# Side-chain changes in a nanobody against a bacterial CSD domain-containing protein

The target is a bacterial CSD domain-containing protein: MSDRQTGTVKWFDRVKGYGFIVQAQGPELFVHHKSVNGGHAVKQLIAGQPVSYIAAEGKLGKGMQAEHVEAL

The starting nanobody, numbered sequentially along the chain: QVQLQESGGGLVQAGGSLRLSCAASGYTSSITSMGWYRQAPGKEREFVAAIDKGGTTYYADSVKGRFTISRDNAKNTVYLQMNSLKPEDTAVYYCAAAVRRRGIGTYWGQGTQVTVSS

Predicted complex (target, then binder):
């Protein structure tokens, strides 16, 4: 059962729609804008922003990424 | 909808202190955290501090040890105590409320100016 974790946005590219999260432990975690919870206006992240998320393996074995990302 | 009203900004000399307040009103039951961001002219908006429902606080490295965020649960109000202010802290400070609802992520206040003179 995956638990929610807390981390900090390292950077997020608004044009490309992806970025990375600094985790408390482990490597930086990829985040795609589609995985960010929120309305149509808030699928963007701000550098330094604290977030909660679920770390999950991407489809077809594409490695770990952040899902269900929420701003704190 | 959620409405956020900031207050407490102003002009202060370096080394001084200010306390910002942000009162939330409207549909506040869905708020999961409240916090502060700031934006200096010509710069991107950056995170300053946040406090979640559980009382856990988060700070940008640049303000740790100088700023303290706190919350009055009964009033849906958060405060940012800013001590040891530096000219680099000059910015418009925005209150933000994160909301856990489908379709809505973050609400923003209109901002309050903080100016720190040397």
């Amino acid at each position: 059962m995956s638990d929610r974790q807390t981390g900090t946005v390292k950077w997020f590219d608004r044009v490309k729609g992806y970025g990375f999260i600094v985790q408390a432990q482990g490597p930086e975690l990829f985040v795609h804008h589609k995985s960010v919870n929120g309305g149509h206006a808030v699928k963007q992240l701000i550098a330094g922003q604290p977030v909660s998320y679920i770390a999950a393996e991407g489809k077809l074995g594409k490695g770990m990424q952040a899902e269900h990302v929420e701003a704190l | 909808q959620v409405q956020l009203q900031e207050s407490g900004g102003g002009l202060v000399q370096a080394g001084g202190s200010l306390r910002l307040s942000c009162a939330a009103s409207g549909y506040t039951s869905s708020i999961t955290s409240m916090g502060w961001y700031r934006q200096a002219p010509g710069k991107e908006r950056e995170f300053v501090a946040a406090i979640d429902k559980g009382g856990t606080t988060y700070y940008a490295d640049s303000v740790k040890g100088r700023f303290t965020i706190s919350r009055d649960n009964a009033k849906n109000t958060v405060y940012l105590q800013m001590n040891s202010l530096k000219p680099e802290d000059t910015a418009v400070y925005y209150c933000a409320a994160a909301v856990r609802r489908r379709g809505i992520g973050t609400y923003w206040g209109q901002g309050t100016q903080v100016t720190v003179s040397s």

All structures and binding outcomes here are computer predictions, not measurements.

## Trial 1: Y58→L

The binder's Y58, in CDR2, rests against target P50 and L72. The predicted verdict on leucine is that it destabilizes binding. The variant has no reliable docked position, perhaps because leucine cannot replace the ring's broad face.

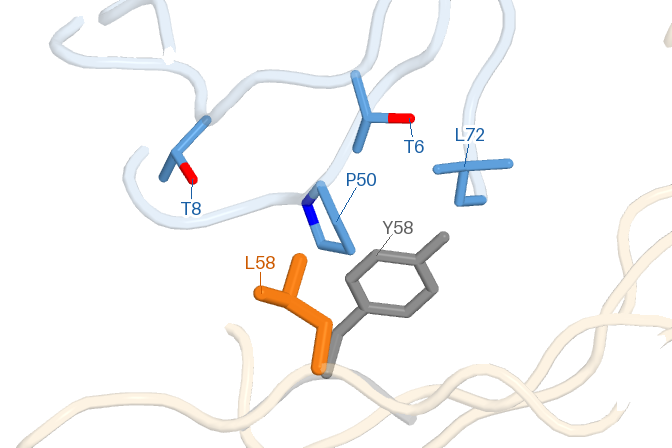
Y58→L laid onto the starting pose, with the old side chain gray, the new one orange, and target T6, T8, P50 and L72 blue. Each close-up shows one of several predicted models, with close polar atoms joined by dashes; the text follows the consensus of the predictions, so the two can differ.

## Trial 2: Y58→R

Arginine now replaces the same tyrosine over target P50 and L72. Predicted binding strength shrinks relative to the start. Again no convincing complex emerges, suggesting that a flexible, charged chain suits these nonpolar residues poorly.

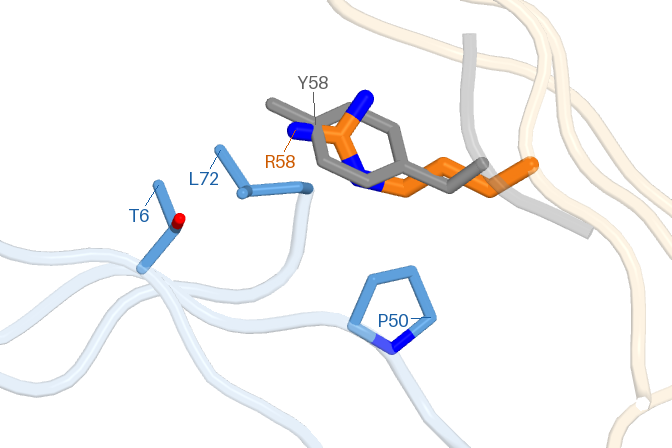
Y58→R with target T6, P50 and L72.

## Trial 3: R100→K

In the binder's CDR3, R100 forms a salt bridge with target E70. Lysine yields a binder expected to grip less firmly than the start, and its placement is uncertain. Since the charge is preserved, arginine's reach or its forked hydrogen-bonding group probably matters.

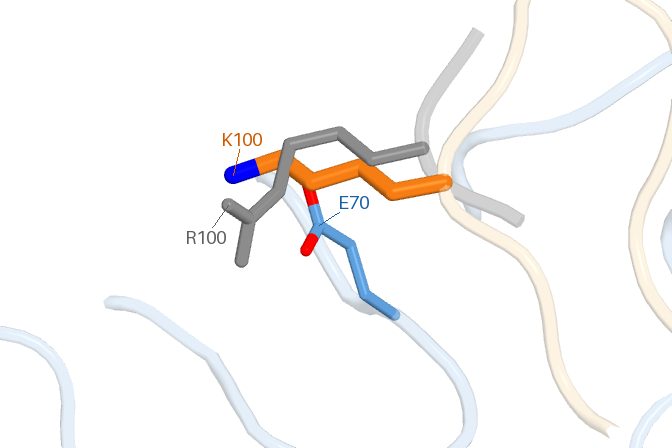
R100→K with target E70.

## Trial 4: A98→V

A98 in CDR3 sits against target A71. With valine there, binding is expected to increase greatly, and this variant replaces the start as the current lead.

V98 keeps the contact with target A71. Elsewhere, binder F47 gains a backbone-to-backbone hydrogen bond with target A47, and binder I104 meets target N37 and E70, while binder S33 and Y58 stop packing against target L72. The extra bulk may reseat the whole interface more favorably.

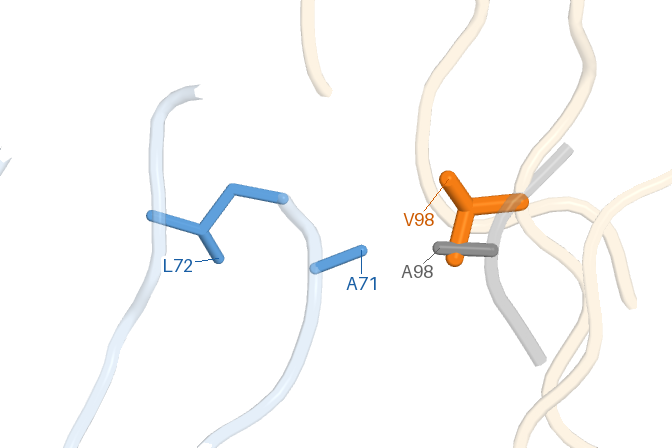
A98→V with target A71 and L72.

## Trial 5: Y58→L

Leucine is tried again with V98 in place, where binder Y58 lies against target P50 alone. The modelled association deteriorates sharply, with no dependable binding arrangement. The tyrosine apparently matters even without its contact to target L72.

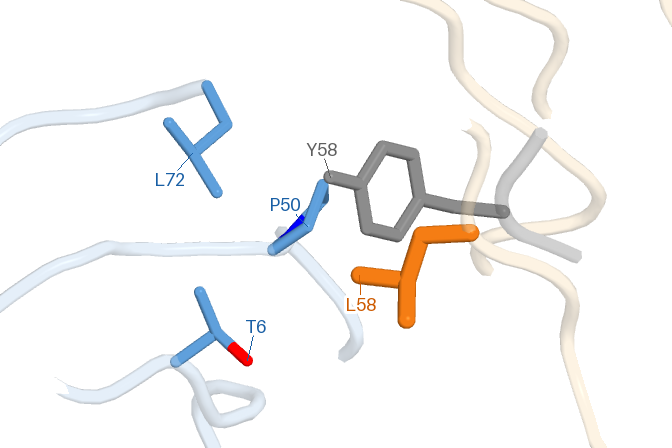
Y58→L with target T6, P50 and L72.

## Trial 6: R100→Q

Consider neutral glutamine in place of the binder arginine that pairs with target E70. It is predicted to hurt binding badly, and the complex becomes ill-defined. Losing the salt bridge is a likely cause, though the lysine result suggests that geometry counts as well as charge.

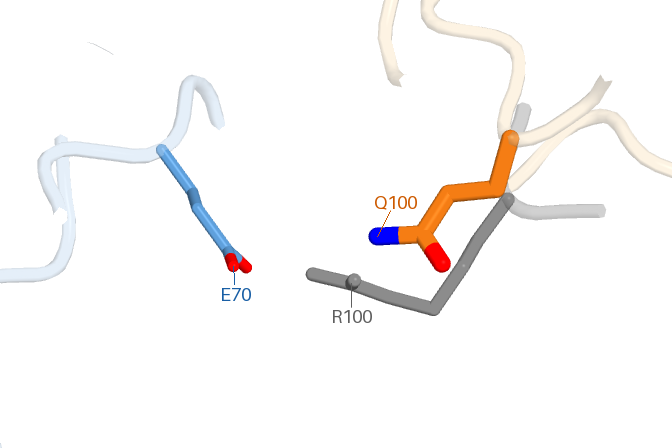
R100→Q with target E70.

## Trial 7: S33→L

In the current lead, S33 of CDR1 hydrogen-bonds to the backbone of target L72. Leucine is computed to be strongly destabilizing for binding, and leaves no trustworthy pose. Its side chain cannot make that bond and may also crowd the site.

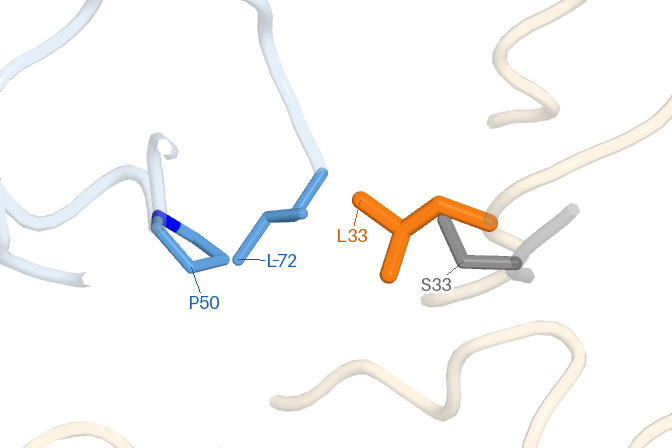
S33→L with target P50 and L72.

## Trial 8: I104→T

I104 in CDR3 leans on target N37 and E70. For the threonine variant, predicted binding strength falls. T104 gains a backbone-to-backbone hydrogen bond with target G39 but gives up both packing contacts. The new bond seemingly does not make up for a smaller, more polar side chain.

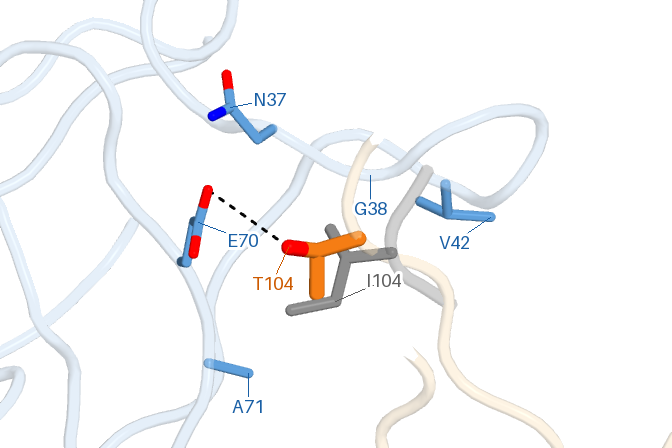
I104→T with target N37, G38, V42, E70 and A71.

## Trial 9: G105→L

G105, also in CDR3, has no lasting contact with the target. Leucine gives a binder predicted to hold on less firmly than the current lead. L105 finds no steady partner either, so contacts do not explain the result. The loop may need glycine's backbone freedom.

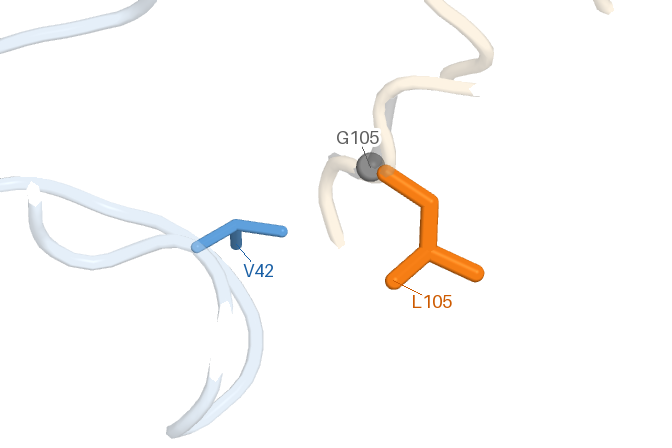
G105→L with target V42.

## Trial 10: Y58→V

Valine takes the place of the binder tyrosine covering target P50. Binding is expected to drop far below that of the current lead, and the variant cannot be docked with confidence. Like leucine and arginine, valine lacks an aromatic ring, which often stacks well on proline.

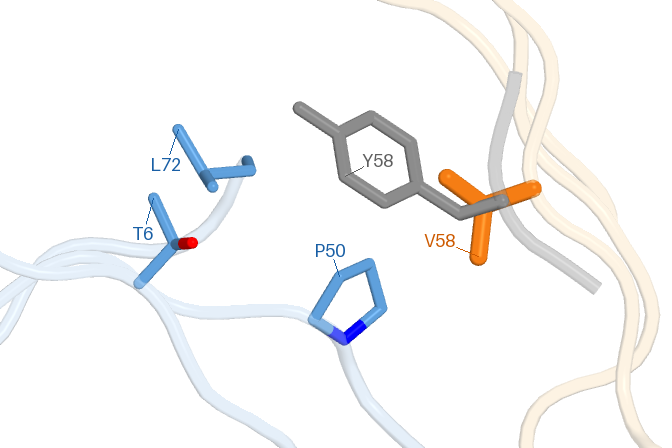
Y58→V with target T6, P50 and L72.

## Trial 11: S33→N

This change puts a polar amide where binder S33 bonds to the backbone of target L72. With asparagine, the predicted association worsens greatly, and no clear binding mode appears. Both replacements tried here are larger than serine, so limited room is a plausible shared explanation.

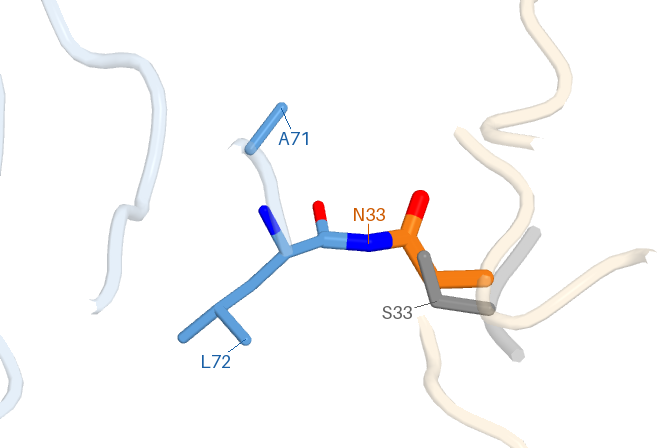
S33→N with target A71 and L72.

## Trial 12: T106→I

Take isoleucine at CDR3 position 106, where threonine only grazes target V42. It helps predicted binding, and the current lead now carries A98→V/T106→I.

I106 nestles against target A41 and V42, two nonpolar helix residues that likely prefer a hydrocarbon to a hydroxyl. Binder I104 also trades its contact with target N37 for one with V42, and gains a backbone-to-backbone hydrogen bond with target G39.

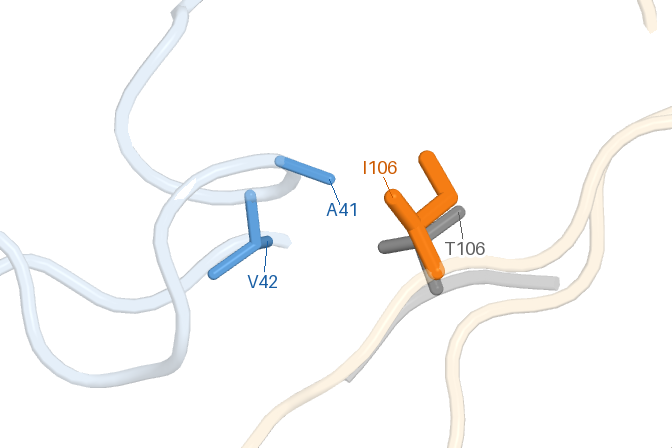
T106→I with target A41 and V42.

## Trial 13: I104→L

Binder I104 now touches target V42 and E70 and bonds through its backbone to target G39. The computed verdict on leucine is a large destabilization of binding.

L104 contacts target E70 and A71 but loses V42 and the G39 bond, and binder Y37 no longer packs against target Q49. Moving the side chain's branch point may shift the loop enough to disturb the framework contacts too.

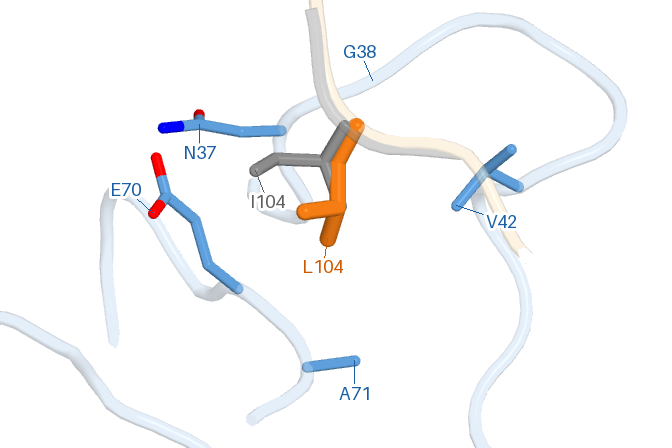
I104→L with target N37, G38, V42, E70 and A71.

## Trial 14: V98→L/R100→Y

Two CDR3 residues change together: V98, which touches target A71, and R100, the partner of target E70. Predicted binding strength shrinks drastically, with no credible pose to inspect. Removing the salt bridge fits the earlier R100 results, but the two changes' effects cannot be separated.

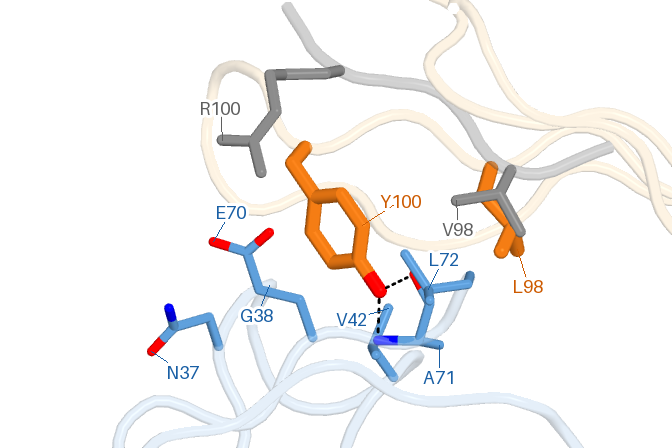
V98→L/R100→Y with target N37, G38, V42, E70, A71 and L72.

## Trial 15: D52→L

D52 in CDR2 makes no consistent target contact. Leucine yields a binder modelled to grip more firmly, so L52 joins V98 and I106 in the current lead.

L52 settles against target L72, and binder Y58 picks up target T6. Swapping a carboxylate for a hydrocarbon probably gives the target's leucine a more compatible neighbor.

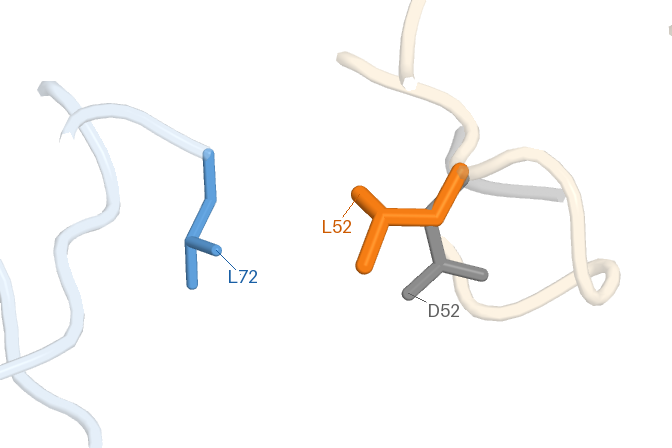
D52→L with target L72.

## Trial 16: V98→I/I104→L

In the current lead, V98 only brushes target A71 and L72, while I104 touches target V42 and E70 and bonds to the G39 backbone. With both changes, binding is expected to increase, and the pair is kept.

I98 packs against target A71 and L72, plausibly filling space that valine leaves open. L104 loses target V42 but retains E70 and the G39 bond. In trial 13, I104→L alone loses that bond and fares far worse, so its effect may depend on I98, L52 or both. Neither change is tested alone in this background, so the gain belongs to the pair.

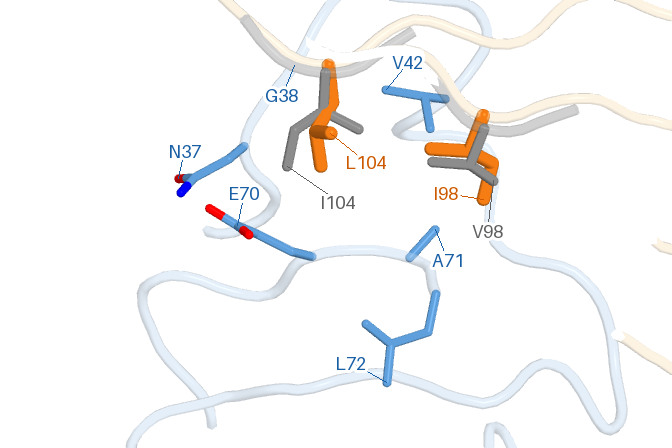
V98→I/I104→L with target N37, G38, V42, E70, A71 and L72.

## The resulting design: D52→L/A98→I/I104→L/T106→I

The best design overall comes from trial 16. It has a confidently modelled interface and is predicted to bind far better than the start.

Its sequence is: QVQLQESGGGLVQAGGSLRLSCAASGYTSSITSMGWYRQAPGKEREFVAAILKGGTTYYADSVKGRFTISRDNAKNTVYLQMNSLKPEDTAVYYCAAIVRRRGLGIYWGQGTQVTVSS

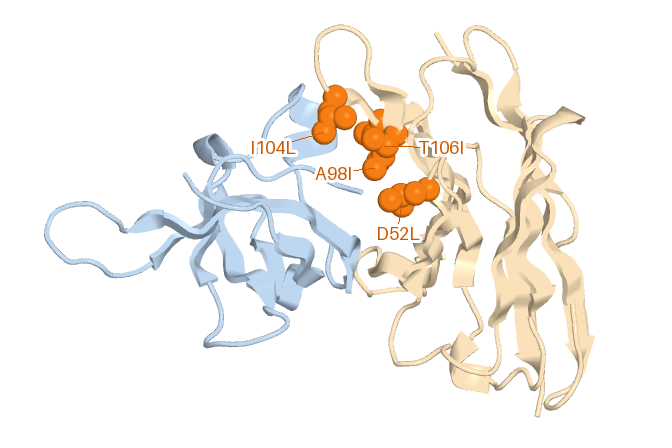
The whole final complex, with the target pale blue, the binder pale orange, and the side chains changed by D52→L/A98→I/I104→L/T106→I as orange spheres.

## What this target wants from a binder

The predictions favor nonpolar coverage around a few specific polar contacts. On the binder, that means a β-branched hydrophobic residue at 98 against target A71 and L72, isoleucine at 106 against target A41 and V42, and leucine at 52 beside target L72. Position 104 does best with a sizeable hydrophobic side chain and a backbone bond to target G39, with the choice of isoleucine or leucine apparently depending on the surrounding residues.

They also favor keeping the binder's aromatic Y58 over target P50 and its R100 paired with target E70. The framework supplies further contacts, though no trial tests them: Y37 meets target I46 and Q49, F47 runs along target A47 to P50, and W108 touches target I46.

The changes to avoid, by these predictions, are removing the binder's ring at 58, replacing R100 even with lysine, enlarging S33, putting threonine at 104, and putting leucine at 105. Added hydrophobic bulk appears to pay off where there is both room and a nonpolar partner on the target.